Substitutions in a minibinder against TusA

The target was the sulfur carrier protein TusA from Allochromatium vinosum.

Target sequence: MADFDQELDASGLNCPLPILRAKKTLNAMSSGQVLHVIATDPGSVKDFDAFAKQTGNELMESKEEGGKFHFLIKKS

Starting minibinder sequence: EPPLYLKVRNKKTGETKLVELERTPIRGMFFARDANDPYAEDPEHAVYFDPKKDVLAVYSEDGNWEILPKAAEYEGDYLIALEIAKKNYLLHQ

Predicted complex (target, then binder):
Amino acid sequence: MADFDQELDASGLNCPLPILRAKKTLNAMSSGQVLHVIATDPGSVKDFDAFAKQTGNELMESKEEGGKFHFLIKKS
Amino acid sequence: EPPLYLKVRNKKTGETKLVELERTPIRGMFFARDANDPYAEDPEHAVYFDPKKDVLAVYSEDGNWEILPKAAEYEGDYLIALEIAKKNYLLHQ
Repeated sequence: MADFDQELDASGLNCPLPILRAKKTLNAMSSGQVLHVIATDPGSVKDFDAFAKQTGNELMESKEEGGKFHFLIKKS
Repeated sequence: EPPLYLKVRNKKTGETKLVELERTPIRGMFFARDANDPYAEDPEHAVYFDPKKDVLAVYSEDGNWEILPKAAEYEGDYLIALEIAKKNYLLHQ
């Protein structure tokens, strides 16, 4: 996994909670910092792609590993 | 298309304000901004479809805001926004 500055474990959470928690976490972060999100809702893959595009943040990585979904989101 | 507006109330203070909705591709979700600052870079709120209750709900970082769905001039906007968000939610399941 690439380096990250903050981590959010959204395992077991369903729409819209992973997105809302990620938004709150990113709001507290500085530009250029990277958030690692862990989710188990398969709908999160499309959600986080849409979220990054809508908010202007960079989705650096989106992968499935060990039955979980992992996202790296860089705050612009 | 004209923007949609919802009236929201702070549960702790009783303050009310109008938020302007921004449609998003995120499942069942609008971003929402103070209507007096509709171009703010960071939307203060999200408004989303709650499938368990079949209503719109408002997100805030402090957890203290709620939608007033029957506020006089904005009940029509609420019903339109609900239909949009619900359709978006169901299509992206």

All structures and binding effects described here were predicted by computation, and none was measured.

Given p.Arg23Ala, p.Thr24Ser and p.Pro43Glu, the first candidate was expected to bind far more weakly than its parent, the starting design. Binder Thr24 had rested against target Gln54, which binder Arg23 grazed, and the backbone of binder Pro43 had hydrogen-bonded to target Lys23. The candidate could not be placed reliably on the target, so the loss could not be traced to any one contact.

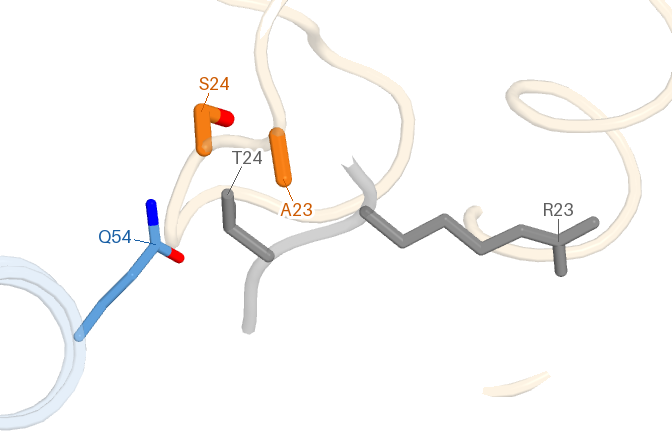
Substitutions p.Arg23Ala and p.Thr24Ser near target Gln54, with old side chains gray, new ones orange and target residues blue. Dashes in these pictures mark polar contacts in a single prediction; the discussion ignores those that don't recur across predictions.

Following p.Arg33Tyr, p.Asp42Thr and p.Glu61Asp, predicted binding was greatly enhanced. Binder loop residue 42 traded a salt bridge with target Lys23 for packing against target Lys24 and a hydrogen bond to target Asn27. Binder Glu61 had made those same two contacts, and the shorter Asp61 instead formed salt bridges with target Arg21 and Lys24. Binder Tyr33 only brushed target Lys23. The two loops may have shared this polar stretch of helix more effectively, though no substitution was tested alone. This candidate became the parent.

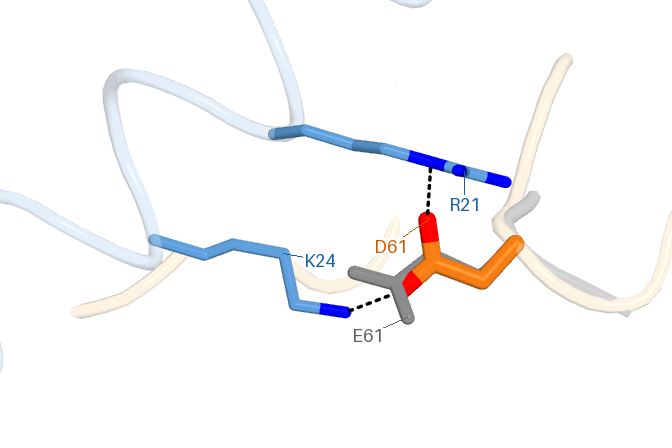
Substitution p.Glu61Asp with target Arg21 and Lys24, the old binder laid onto the new pose.

The combination of p.His45Phe, p.Tyr59Leu and p.Asp61Glu appeared highly detrimental to modelled binding and was dropped. Binder residue 45 still only grazed target Leu20, while binder Leu59 kept the tyrosine's contact with target Pro16 and added target Leu17. Binder Glu61 retained both salt bridges, but the one between binder Glu44 and target Lys24 disappeared, which may have contributed.

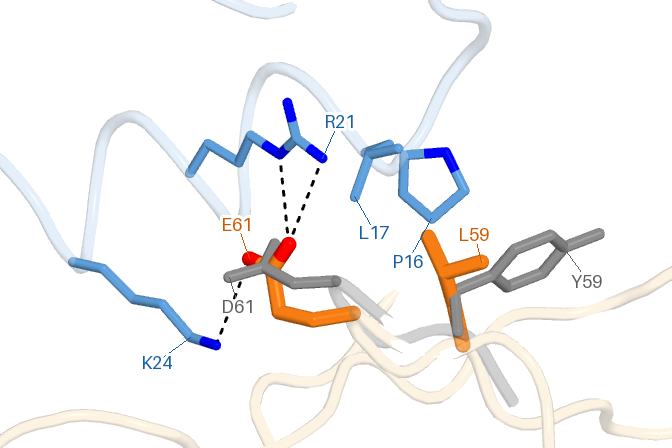
Substitutions p.Tyr59Leu and p.Asp61Glu with target Pro16, Leu17, Arg21 and Lys24.

Given p.Ala46Phe, the next candidate was expected to fall far short of the parent in binding. The binder's small strand alanine had fitted against target Pro16 and Leu20. Phenylalanine reached target Lys23 and Phe51 instead, the pose shifted, and binder Ile26 lost target Ile19 and Asp47. There was probably no room for a ring where the methyl group had sat, and alanine stayed.

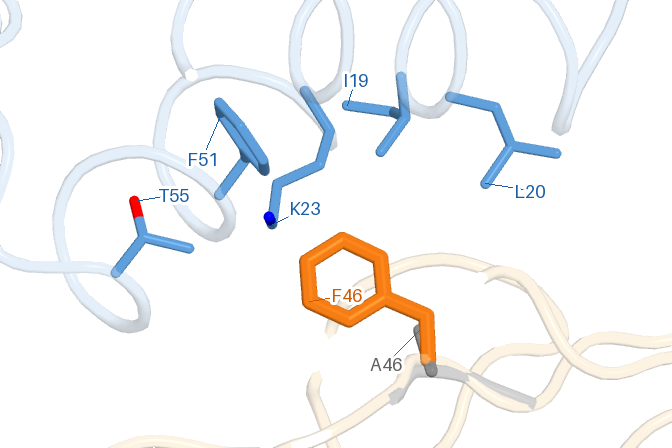
Substitution p.Ala46Phe with target Ile19, Leu20, Lys23, Phe51 and Thr55, the old binder laid onto the new pose.

Following p.Met29Ile and p.Thr42Asn, computed binding was reduced, so the parent stood. Binder Ile29 added target Cys15 to methionine's contacts with target Pro16 and Ile19, and binder Asn42 kept threonine's partners. New backbone hydrogen bonds reached target Gln54, but binder Glu44 lost its salt bridge and binder Ile26 left target Asp47. The added contacts apparently did not make up for the losses.

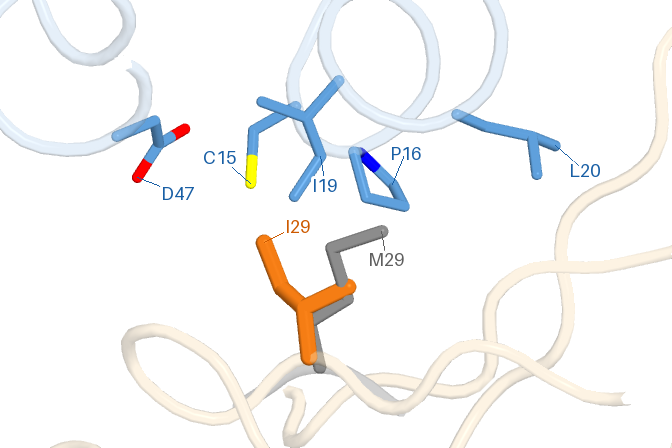
Substitution p.Met29Ile with target Cys15, Pro16, Ile19, Leu20 and Asp47.

Together, p.Pro25Lys and p.Phe31Asp appeared severely detrimental to predicted binding and were discarded. Binder Pro25 had lain against target Gln54, and binder Phe31 against target Ile19, Lys23 and Phe51. No dependable bound arrangement emerged. Burying a carboxylate in that largely nonpolar patch would probably be costly, although replacing the rigid loop proline may also have mattered.

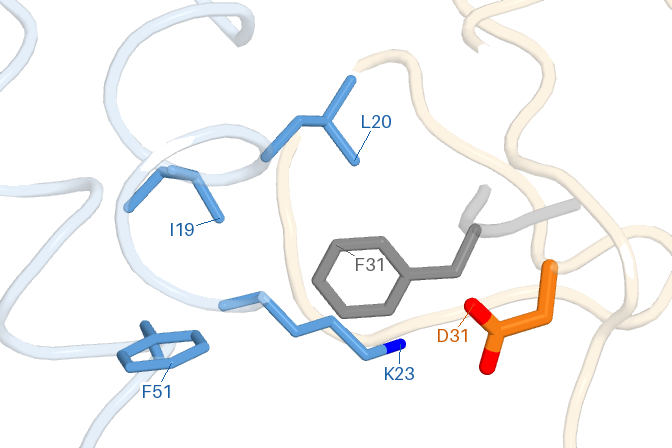
Substitution p.Phe31Asp with target Ile19, Leu20, Lys23 and Phe51.

Given p.Phe31Leu, p.Asp61Glu and p.Tyr89Phe, the candidate was expected to bind much less well than the parent, which was retained. Binder Leu31 touched target Leu20 and Lys23 but missed target Ile19 and Phe51, suggesting that hydrophobic character could not replace the ring's reach. Binder Glu61 kept its salt bridges while binder Glu44 again lost its own. Binder residue 89 made no lasting target contact in either form.

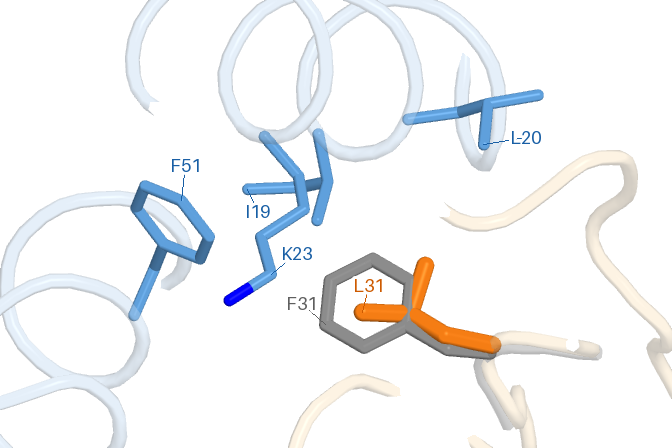
Substitution p.Phe31Leu with target Ile19, Leu20, Lys23 and Phe51.

Following p.Arg23Asn and p.Tyr48Val, predicted binding was essentially unaltered, and neither was carried forward. Binder residue 23 went from grazing target Gln54 to forming a backbone hydrogen bond with it. Binder Val48 held target Pro16 but gave up target Cys15, which binder Arg27 picked up along with target Gly43. The ring at binder position 48 thus seemed dispensable, at least in this pairing.

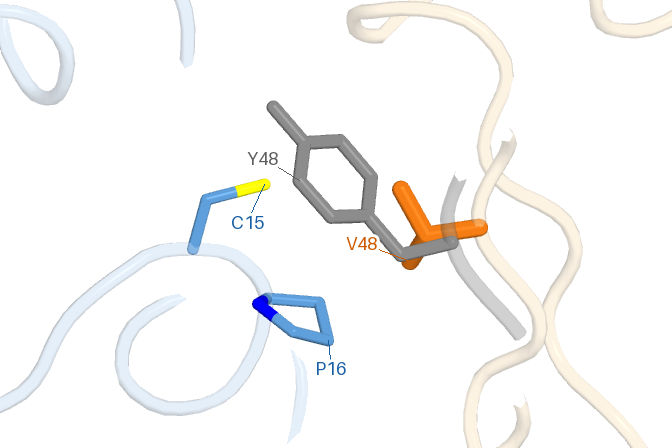
Substitution p.Tyr48Val with target Cys15 and Pro16.

The pair p.Phe31Ser and p.Asp61Lys appeared very damaging to computed binding and was not kept. The modelled complex was too uncertain for new contacts to be read. Serine removed the binder's ring from target Ile19, Lys23 and Phe51, while lysine put a positive charge where aspartate had paired with target Arg21 and Lys24. Lost packing, charge repulsion or both could have been responsible.

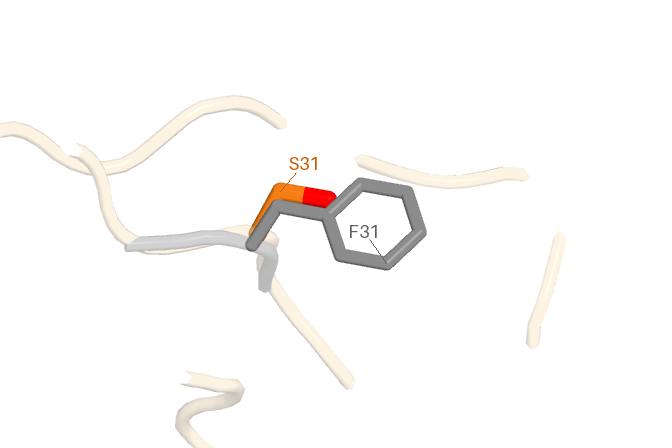
Substitution p.Phe31Ser, with the old binder laid onto the new pose.

Given p.Tyr59Trp and p.Gln93Asp, the candidate was expected to fall short of the parent in binding, and it was set aside. Binder residue 59 moved from target Pro16 to target Leu17 and Leu20, and the binder's last residue lost its faint contact with target Lys46. The bulkier tryptophan may have disturbed its neighbours, since binder Tyr48 lost target Cys15 and binder Glu44 lost its salt bridge.

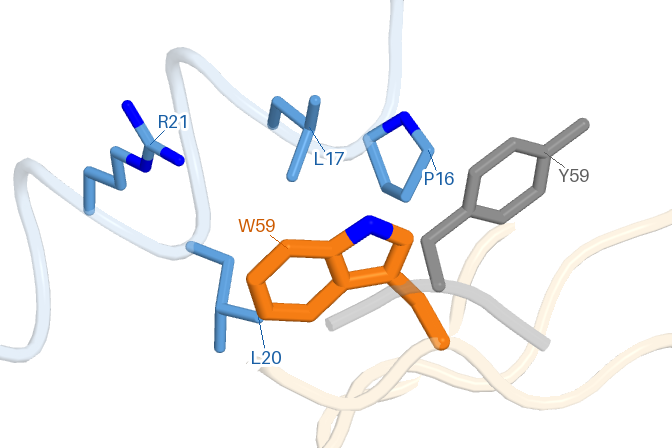
Substitution p.Tyr59Trp with target Pro16, Leu17, Leu20 and Arg21.

Following p.Ser60Asn and p.Asp61Glu, modelled binding was reduced, leaving the parent in place. Binder residue 60 only skimmed target Leu17 and Leu20 before and after. Binder Glu61 still paired with target Arg21 and Lys24, yet the bridge from binder Glu44 to target Lys24 vanished, as in both earlier returns to glutamate. One extra methylene may have made it harder for the two acids to share that lysine.

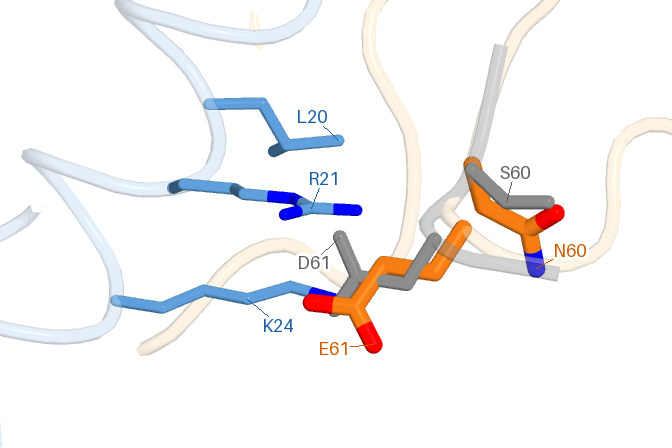
Substitutions p.Ser60Asn and p.Asp61Glu with target Leu20, Arg21 and Lys24.

On its own, p.Met29Val appeared slightly beneficial to predicted binding, and this candidate became the parent. Binder Val29 kept target Pro16 and let go of target Ile19, while binder Arg27 gained target Cys15. A compact side chain that favors strands may have left the arginine more room. The larger isoleucine had reached that cysteine itself, though its accompanying substitution blurred the comparison.

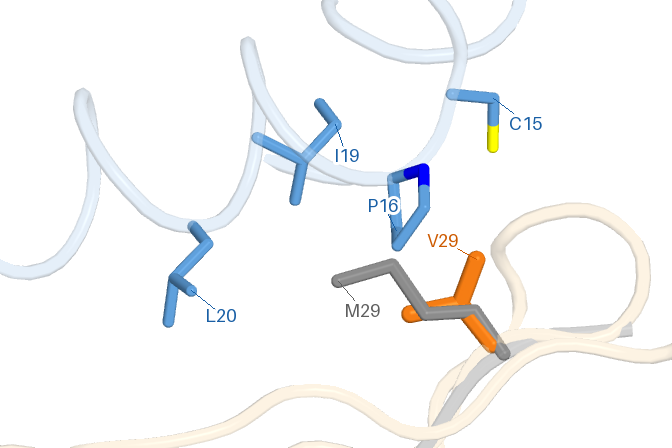
Substitution p.Met29Val with target Cys15, Pro16, Ile19 and Leu20.

Given p.Tyr48Lys and p.Leu79Lys, the candidate was expected to surpass the parent slightly in binding, and both were carried forward. Binder Lys48 lay against target Cys15 and Pro16 as tyrosine had, presumably using the hydrocarbon part of its side chain. Residue 79, in the binder's helix, had no persistent target contact either way, and binder Ile26 lost target Ala50. The contacts did not explain the small gain.

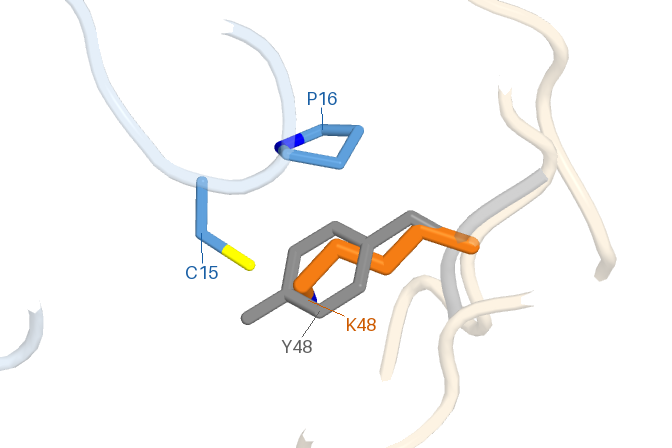
Substitution p.Tyr48Lys with target Cys15 and Pro16.

Following p.Arg27Asn, p.Tyr33Lys and p.Pro43Phe, predicted binding was sharply reduced, and the parent remained. Binder Arg27 had formed salt bridges with target Asp41 and Asp47 and packed against target Cys15 and Gly43, whereas the short, neutral asparagine scarcely reached target Asp47. Binder Lys33 lost a marginal contact with target Lys23. Binder Phe43 kept that lysine but lost target Leu20, and neighbouring binder Thr42 came away from target Lys24 and Asn27. Either loop could have accounted for the decline.

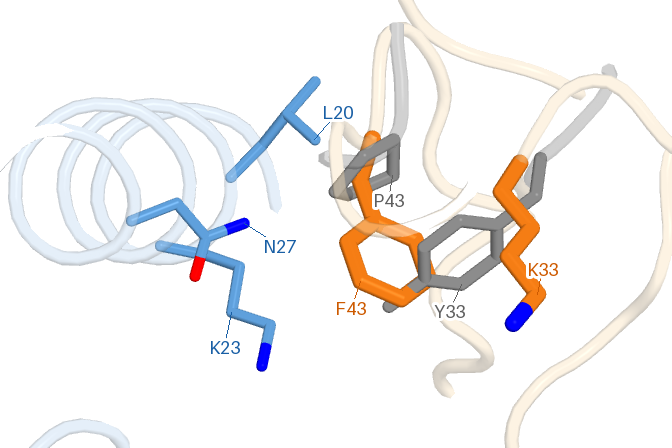
Substitutions p.Pro43Phe and p.Tyr33Lys with target Leu20, Lys23 and Asn27.

The pair p.Thr16Leu and p.His45Phe appeared inconsequential for computed binding and was not adopted. Binder residue 16 stayed out of steady contact, and binder residue 45 remained at the fringe of target Leu20. Binder Arg27 lost contacts, including its bridge to target Asp41, while binder Glu44 and Asp61 gained backbone hydrogen bonds to target Lys24 and Arg21, respectively. These shifts may have offset one another.

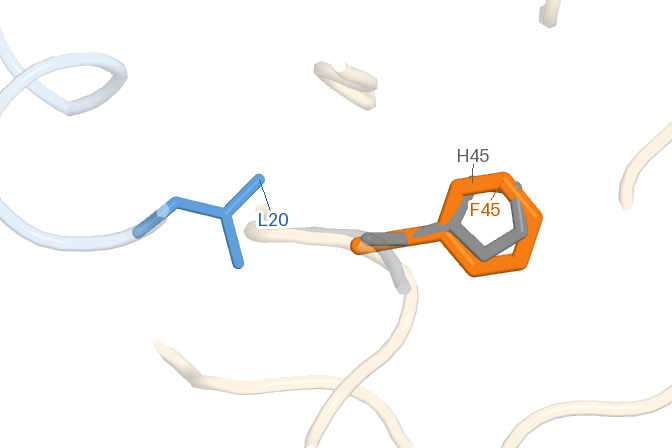
Substitution p.His45Phe with target Leu20.

Given p.Arg27Trp, p.His45Val and p.Ala46Met, the candidate was expected to trail the parent by a wide margin in binding, and it was dropped. Binder Trp27 rested on target Lys46 and could form neither of arginine's salt bridges. Binder Val45 lost its light touch on target Leu20. Binder Met46 added target Ile19 to alanine's contacts, but binder Ile26 lost target Asp47 and Phe51, and binder Phe31 lost target Leu20. Both lost charge pairing and crowding were plausible causes.

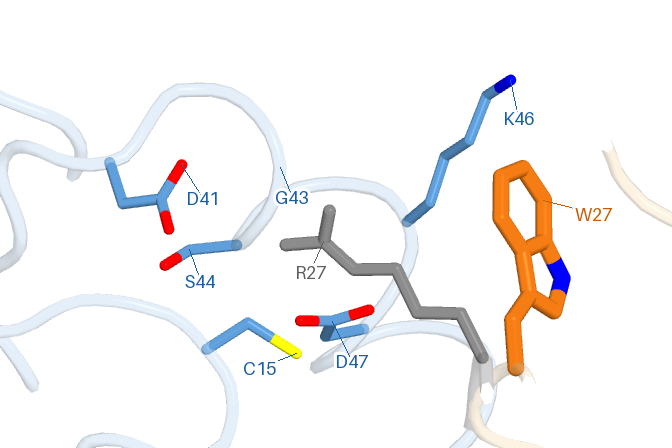
Substitution p.Arg27Trp with target Cys15, Asp41, Gly43, Ser44, Lys46 and Asp47.

The highest-ranked design carried p.Met29Val, p.Arg33Tyr, p.Asp42Thr, p.Tyr48Lys, p.Glu61Asp and p.Leu79Lys. It was predicted to bind far better than the starting design, and its interface was modelled with confidence.

Final sequence: EPPLYLKVRNKKTGETKLVELERTPIRGVFFAYDANDPYAETPEHAVKFDPKKDVLAVYSDDGNWEILPKAAEYEGDYKIALEIAKKNYLLHQ

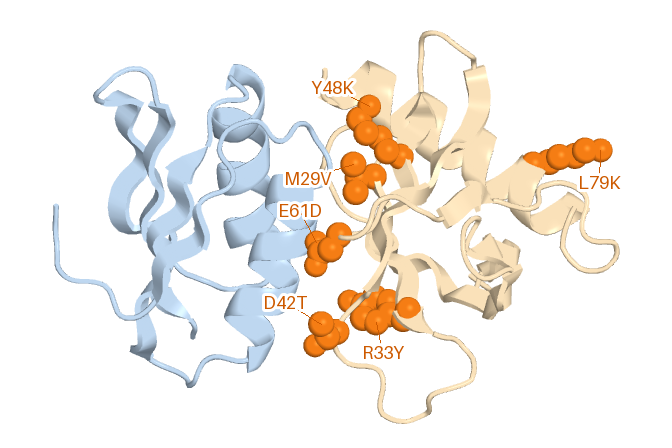
The whole final complex, with the target pale blue, the binder pale orange and side chains that differ from the start as orange spheres.

Overall, the predictions favored a binder with a closely fitted nonpolar center and complementary charges on either side. In the center, binder Ile26 and Phe31 covered target Ile19 and Phe51, while binder Pro43 and Ala46 met target Leu20. Binder position 31 was best served by its aromatic ring and position 43 by proline, although their replacements always came with other substitutions. Single substitutions supported small side chains at two binder positions: alanine strongly over phenylalanine at 46, and valine slightly over methionine at 29.

On one flank, the predictions favored a long, positive arginine at binder position 27, facing target Asp41 and Asp47. On the other, they favored acidic binder Asp61 and Glu44 against the basic patch of target Arg21 and Lys24, with binder Thr42 hydrogen-bonding to target Asn27. Beside target Pro16, binder position 59 fared best as tyrosine, whereas binder position 48 accepted tyrosine, valine or lysine. The binder changes that the predictions argued against were added bulk at 46, a smaller or polar residue at 31, loss of the arginine at 27, and a longer or positively charged side chain at 61.